Designing a minibinder against the C-terminal helicase domain of Drosophila Helicase POLQ-like

A phenylalanine just beyond the end of a helix marks the site studied here, on the helicase C-terminal domain of Helicase POLQ-like from Drosophila melanogaster. Beside that helix runs a β-strand with a backbone edge available for pairing.

Target sequence: HLAGLISECAPEHCCLVFCPSRKNCENVALLLSRIVPKHKFFEHRRSEKLDLMDALDKMCGILSPVLAKTLPYGIAYHHSGLTTDERKYIETAYRFGVVTVICCTSTLAAGVNLPAKRVIIRAPYVGQEFLTLCKYKQMVGRAGRAGLGEAGESILIAQSKDNLLVGQMLFSPMDKALSSLDQNEAVGLQSLI

Starting minibinder, 63 residues: MVEMTLIVVDEDGNERQIGRIVDPPDPDDPDALPSSMSDYLAALAANRIDPGDLLVVQVRRSR

This is the structural model for those sequences.
């Protein structure tokens, strides 16, 4: 499913995939590299992808086995396990359309201005914690930036067991600032009902 | 307009739309989501959703 959603967008347009953990970013990037339409993804800006891989190997001093497998298809992961130089190379390649899919953690949403045609939230979690509305809005704010003239979209994928928590998150009326009153009010309301 | 589309995907990859929630744009919050939790819950209740199924929540904003 994820591969179909990405293939509708990439490599012609750029896509961000938010994953709940660093390891999941790597695993998802590897899976996508195996199942996307290879002729389309492999041939897109092939020489520039090879230049990126060479630059990462020689200039950053780190050859990620995961990136070696995913970058030929324009797919990368992005999390704090990469060095600052590695992240900058990947971010630059994404801005130029050489990397068209980034599998990333929520930290990208807060610190890096990388717009996307499609933002996919692969699971409603950040680490072990359920996604908050605030964090959700940070992630989806990367889709189809206002003033660019392109419609963007966001997609949240959840297991059916989380359907009620997803609803509670998406339709939360007050998530700007938490106070002791708000915390006590939520507990008290559940007790009365 | 903000459009939220609810799609159930079964273990075989078959998709079915179970709901669509549309709100007018909010000029004070361009990232506002549709406000109707009752429509969301109604879509879940009216449709069979098995434990192995995925819920896909798609949000699109039109200009």
């Amino acid at each position: 499913h994820l591969a179909g959603l990405i293939s509708e967008c990439a490599p012609e347009h750029c896509c961000l995939v938010f994953c709940p953990s660093r390891k999941n970013c790597e695993n998802v990037a590897l899976l996508l590299s195996r199942i996307v339409p290879k002729h389309k993804f492999f041939e897109h800006r092939r020489s520039e992808k090879l230049d990126l891989m060479d630059a990462l190997d020689k200039m950053c001093g780190i050859l990620s086995p995961v990136l070696a497998k995913t970058l030929p298809y324009g797919i990368a992961y992005h999390h704090s396990g990469l060095t600052t130089d590695e992240r900058k190379y990947i971010e630059t390649a994404y801005r130029f359309g050489v990397v068209t899919v980034i599998c990333c953690t929520s930290t990208l949403a807060a610190g890096v201005n990388l717009p996307a045609k499609r933002v996919i939230i692969r699971a409603p979690y950040v680490g072990q914690e359920f996604l908050t509305l605030c964090k959700y809005k940070q992630m989806v704010g990367r889709a189809g930036r206002a003033g660019l003239g392109e419609a963007g979209e966001s997609i949240l994928i959840a297991q059916s067991k989380d359907n009620l928590l997803v609803g509670q998150m998406l339709f939360s009326p007050m998530d700007k600032a938490l106070s002791s009153l708000d915390q006590n009010e939520a507990v008290g309301l559940q007790s009365l009902i | 307009m903000v459009e939220m589309t609810l799609i159930v995907v079964d273990e075989d990859g078959n998709e079915r739309q179970i709901g669509r929630i549309v709100d007018p744009p909010d000029p004070d919050d361009p990232d506002a989501l549709p406000s109707s939790m009752s429509d969301y819950l109604a879509a879940l209740a009216a449709n069979r959703i098995d434990p192995g199924d995925l819920l896909v929540v798609q949000v699109r904003r039109s200009r």

In the starting design, the binder's third strand paired with the target strand, joining binder L55, V57 and V59 to target A158, L156 and S154. The preceding loop hydrogen-bonded to target S160. Binder M37, Y40 and L44, on the first helix, lay along the target surface from N163 to the phenylalanine, F171.

All structures were computational predictions, and each effect was calculated at the modelled interface rather than measured. Every trial was made from, and compared with, the best design so far, called the template.

Trial 1. S35V+Y40N left the predicted stability of the complex about the same. Binder N40 still met target F171 but lacked tyrosine's contact with G167 and its hydrogen bond to the N163 backbone, while loop residue V35 made no lasting contact. The binder shifted, bringing its V2 and M4 against target L189, which may have compensated.

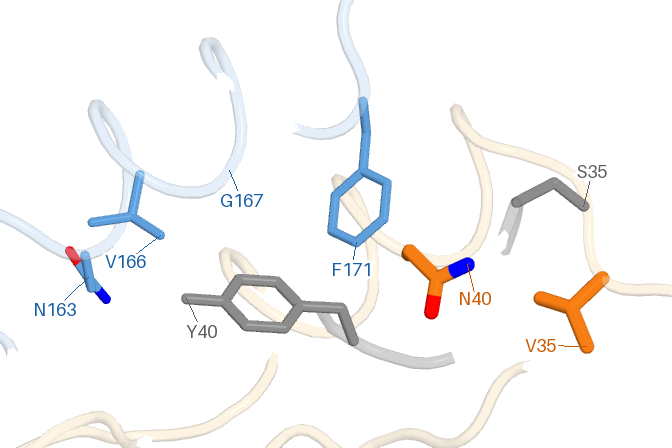
Y40N and S35V near target N163, G167 and F171, with old side chains in gray, new ones in orange and target residues in blue. The close-ups each come from a single predicted structure, whose polar contacts are dashed; the text follows the consensus of the predictions, so the two can differ.

Trial 2. V2S+Y40L was predicted to destabilize the complex. Binder position 2, on the first strand, had no stable contact in either form. Leucine at 40 kept target F171 but gave up G167 and the hydrogen bond to N163. Asparagine had been tolerated with the same losses, so these alone did not explain the result.

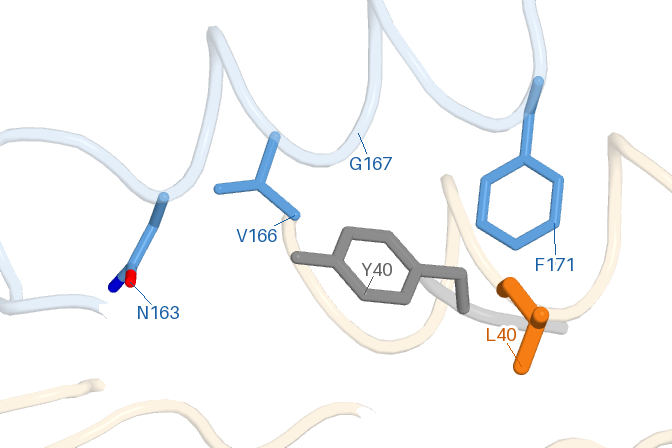
Y40L beside target N163, V166, G167 and F171.

Trial 3. With V59D+R60K, predicted stability hardly changed. Binder D59 retained the strand pairing with target S154, a backbone interaction that does not directly involve the side chain. Lysine at 60 rested against target E153 where arginine had formed a salt bridge.

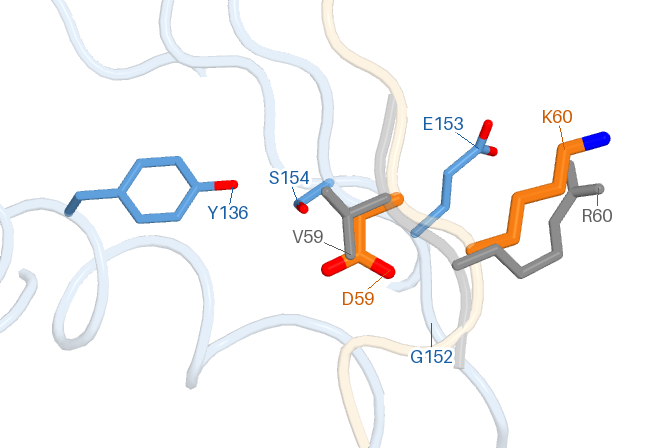
V59D and R60K with target G152, E153 and S154.

Trial 4. Y40E+I49M was predicted neither to stabilize nor to destabilize the complex. Of tyrosine's partners, binder E40 kept only target F171. The flexible methionine at loop position 49 settled against target S160 and N163, which isoleucine had only grazed, possibly offsetting that loss.

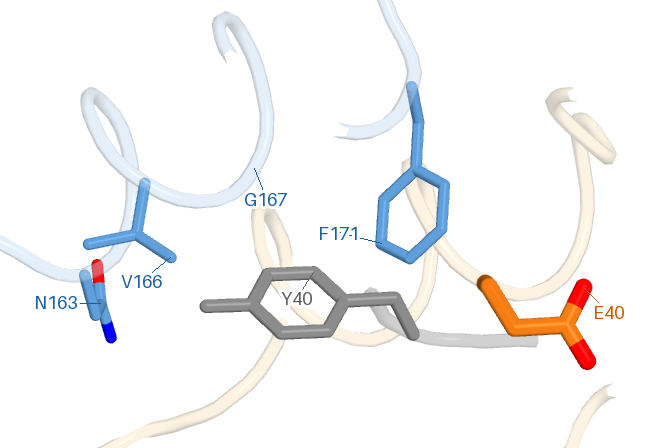
Y40E alongside target N163, G167 and F171.

Trial 5. Destabilization was predicted for I49L+L55Q. Binder L49 remained marginal to the interface, and Q55 kept both the backbone bond to target A158 and the contact with N163. Elsewhere, binder M37 lost target Q168. The contacts explained little, although a polar amide may fill the space beside the target helix less well than leucine.

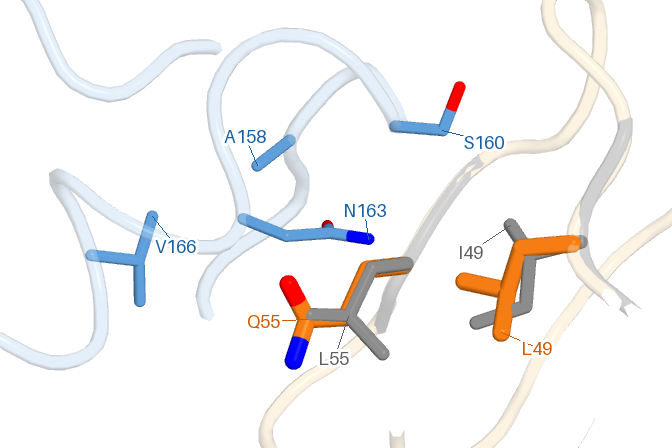
L55Q and I49L near target A158, S160 and N163.

Trial 6. M37I+D53N had little predicted effect. The shorter, branched isoleucine on the binder helix reached target F171 but no longer G167 or Q168. In the loop, binder N53 preserved the backbone bond to target S160, suggesting that a negative charge was unnecessary there.

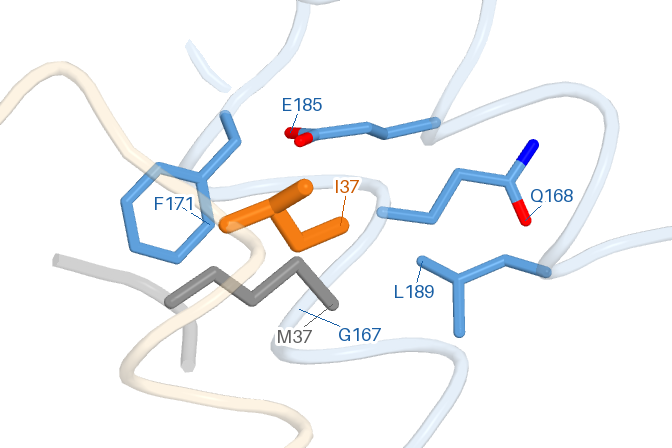
M37I with target G167, Q168 and F171.

Trial 7. The complex was predicted to be about as stable with P34V+R63M. Neither new loop residue engaged the target consistently. Binder L33 moved from target Y136 and L170 to F171, and the salt bridge from binder D29 to target K137 disappeared, so this loop apparently had more than one acceptable arrangement.

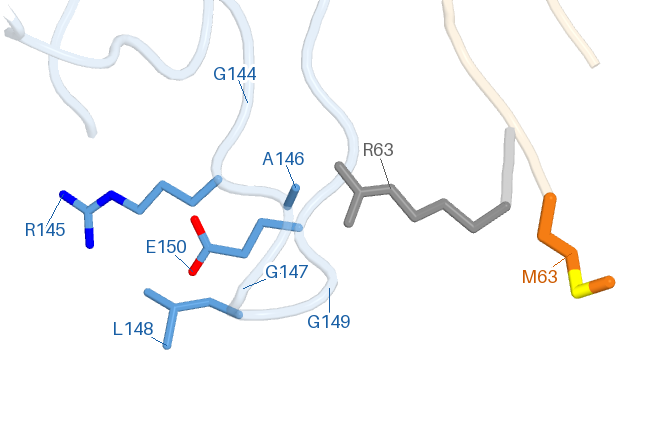
R63M beside the target segment from G144 to E150.

Trial 8. M37A+R60P was roughly neutral in the prediction. Binder A37 retained only target F171, and proline on the third strand removed the salt bridge to target E153. New contacts from binder L41 to target M174, A177 and L178 may have made up the difference.

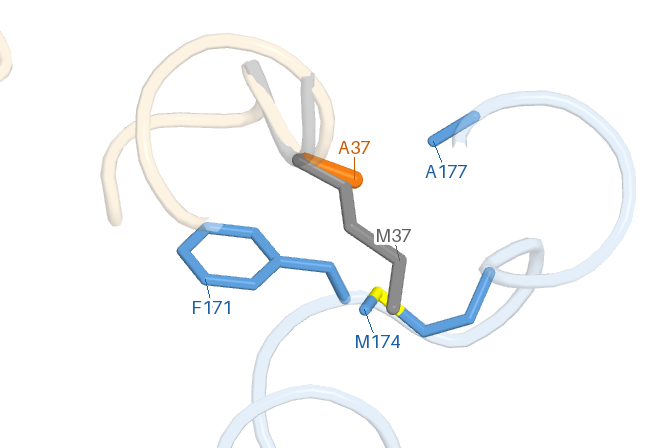
M37A near target F171, M174 and A177, with the old binder laid onto the new pose.

Trial 9. L33Q+R63K made no appreciable difference to predicted stability. Glutamine in the binder loop gave up leucine's hydrophobic contacts with target Y136 and L170, and the terminal lysine found no regular partner. Those loop contacts therefore seemed dispensable in this template.

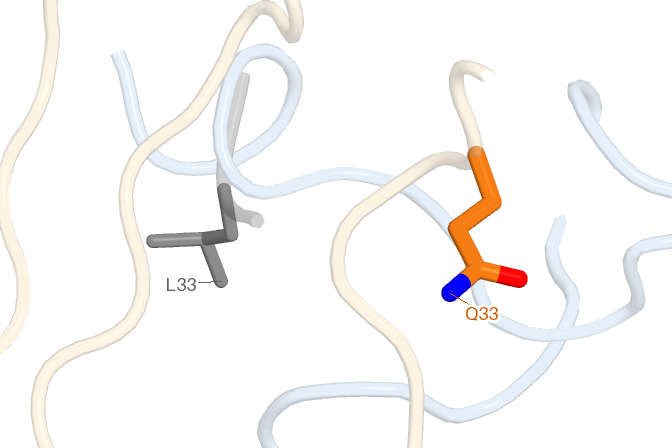
L33Q, with the old binder laid onto the new pose and no target residue close enough to draw.

Trial 10. E15S+R63Q was predicted to stabilize the complex and became the template. Serine on the binder's second strand lost glutamate's contact with target H1, while binder Q63 only brushed target G149. These contacts did not account for the gain, and neither mutation could be credited separately.

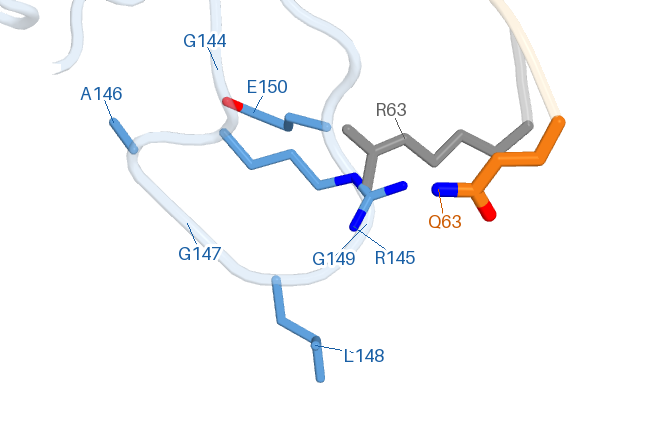
R63Q beside target residues G144 to E150.

Trial 11. For D53Q+V57L, the prediction was a destabilized complex. Both positions kept their backbone bonds, but binder L57 leaned on target L156 instead of L170, which also lost its contact with binder L33. The β-branched valine may have suited this strand position better, although a cost from D53Q could not be excluded.

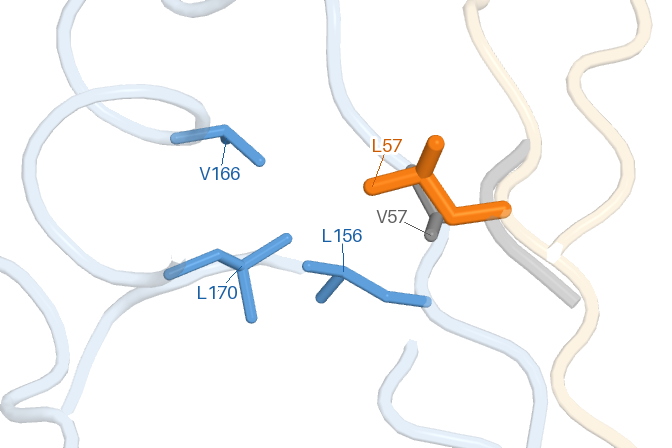
V57L among target L156, V166 and L170.

Trial 12. I49W+L55A was predicted to destabilize the complex. Binder W49 lay against target S160 and N163, while A55 kept its strand pairing but no longer reached N163. The hydrogen bond from binder P51 to target S160 also vanished. Crowding by the indole, a gap left by alanine, or both could have been responsible.

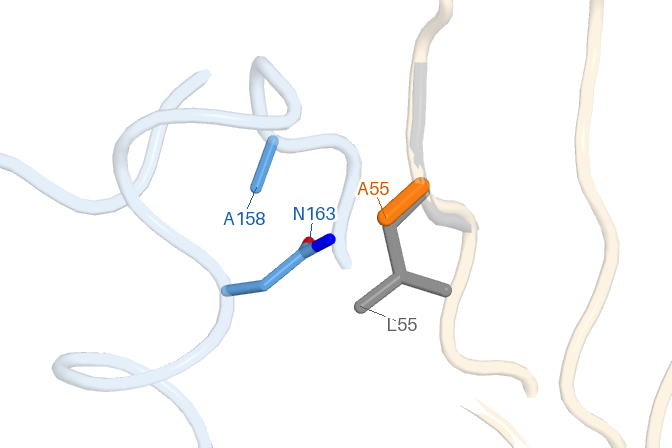
L55A with target A158 and N163.

Trial 13. A32K+R61A destabilized the modelled complex. Binder loop position 32 lost its slight contact with target K137, perhaps through repulsion between the lysines. Position 61, on the third strand, stayed at the fringe of target A151 and G152. The cost may have been indirect, since binder L33 and V57 both lost target L170.

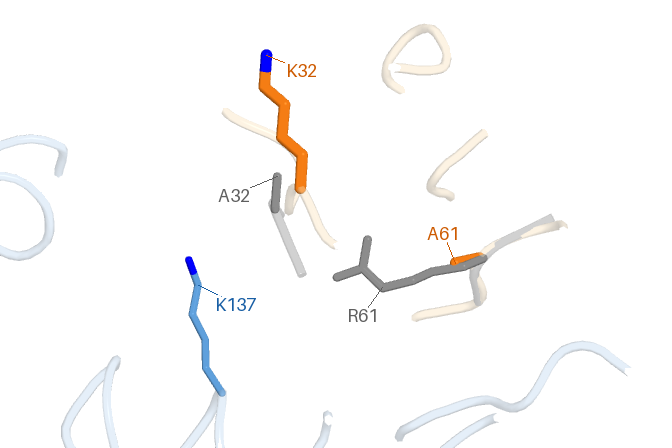
R61A and A32K, with target K137.

Trial 14. L55N+R61E was predicted to destabilize the complex strongly. Binder N55 kept its backbone bond to target A158 and even added a hydrogen bond to N163, whereas E61 had no persistent contact. The new bond may not have repaid the cost of removing an amide from water, and glutamate may have been unfavorable near acidic target E153.

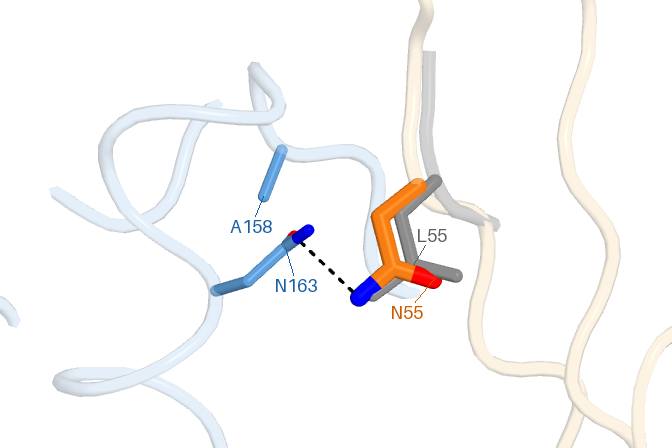
L55N next to target A158 and N163.

Trial 15. The computed effect of D29P+I49A was destabilizing. Proline in the binder loop removed the salt bridge to target K137, and alanine at 49 withdrew from target S160 and N163. Several neutral trials had also lost that bridge, which made proline's backbone restriction or the smaller residue at 49 likelier explanations.

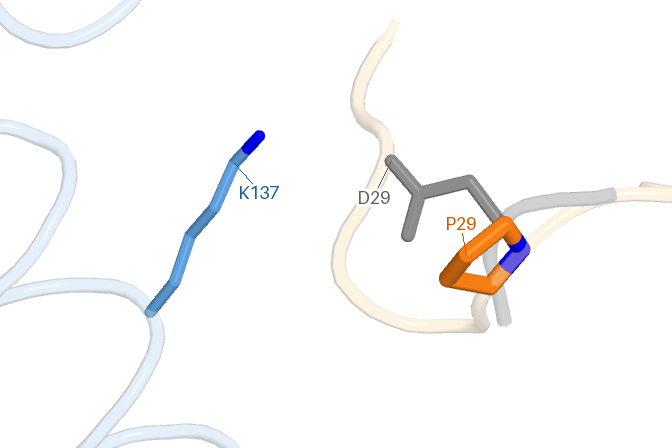
D29P with target K137.

Trial 16. Predicted stability held steady with Y40F+L41A. Lacking the hydroxyl, binder F40 lost the hydrogen bond, but its ring lay across target N163, V166, G167 and F171. Glycine leaves room for such a ring against a helix, and this packing may have compensated. Alanine at 41 gave up only a glancing contact with target L164.

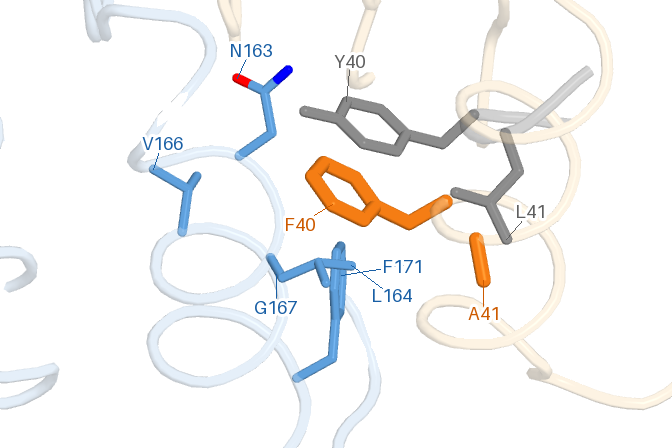
Y40F and L41A along target N163, L164, V166, G167 and F171.

Trial 17. M37L+L54N was predicted to stabilize the complex, and both mutations joined the template. Binder L37 contacted target G167 and Q168, where the template's methionine had met Q168 and F171. On the third strand, N54 kept target I157 but released H1 and Q159. New hydrophobic contacts, from binder V2 to target I193 and from binder M4 and I21 to target L189, may have contributed.

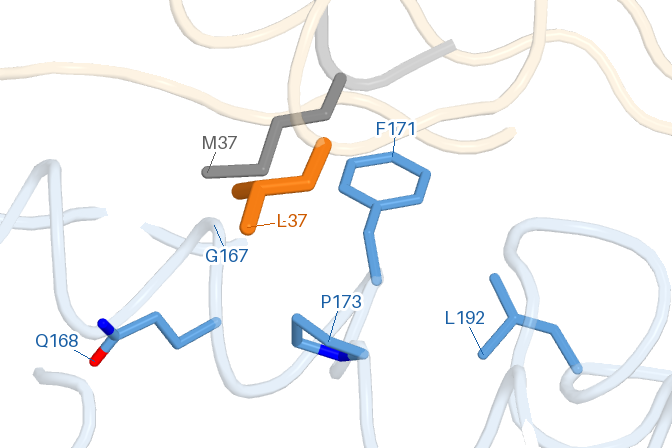
M37L near target G167, Q168 and F171.

Trial 18. Stabilization was predicted for I21W+V56E, which was carried forward. Valine at 56 had only skimmed the target, whereas the longer glutamate hydrogen-bonded to target H1 and lay against I155. On the second strand, binder W21 lost isoleucine's contacts with target F171 and L189, while binder L33 settled onto target L170 and F171. The glutamate offered a plausible explanation, but it was never tested alone.

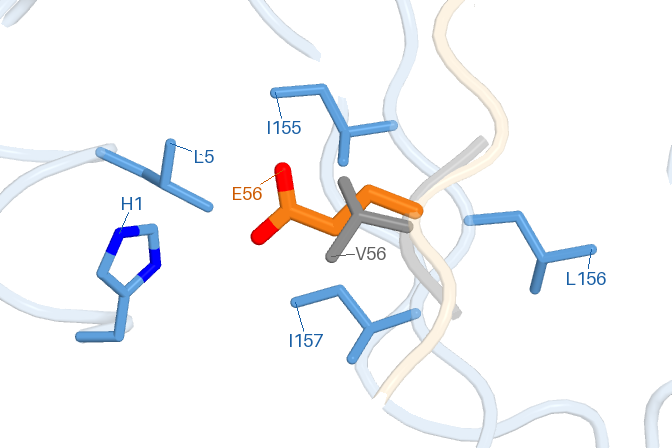
V56E with target H1, L5, I155 and I157.

The best design overall combined E15S+I21W+M37L+L54N+V56E+R63Q and was predicted, with a confidently modelled interface, to form a far more stable complex than the starting design.

Final sequence: MVEMTLIVVDEDGNSRQIGRWVDPPDPDDPDALPSSLSDYLAALAANRIDPGDNLEVQVRRSQ

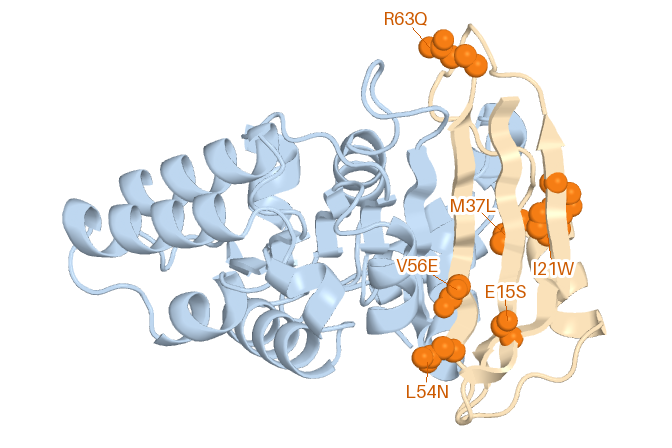
The final complex, with the target in pale blue, the binder in pale orange and side chains that differ from the start as orange spheres.

The predictions favored a binder that extended the target's sheet. In the final design, binder positions 55, 57, 59 and 61 paired with target A158, L156, S154 and G152, and the backbone at 50, 51 and 53 held target S160. Along that strand, the preferred side chains were a hydrophobic leucine at 55, a compact valine at 57 and arginine at 61, with a glutamate at 56 able to reach target H1. Positions 59 and 60 were more permissive.

Against the target helix and F171, the favored design presented a largely hydrophobic surface made of binder M4, L33, L37, Y40 and L44. An aromatic ring at 40 covered this patch most fully, although asparagine and glutamate were tolerated. The salt bridges to target K137 and E153 appeared optional.

The predictions argued against polar or very small residues at binder position 55, leucine at 40 or 57, alanine or glutamate at 61, and the combination D29P+I49A. Position 49 also called for caution, as only methionine was introduced there without a predicted loss. Because every mutation came with a partner, each of these preferences remained an inference.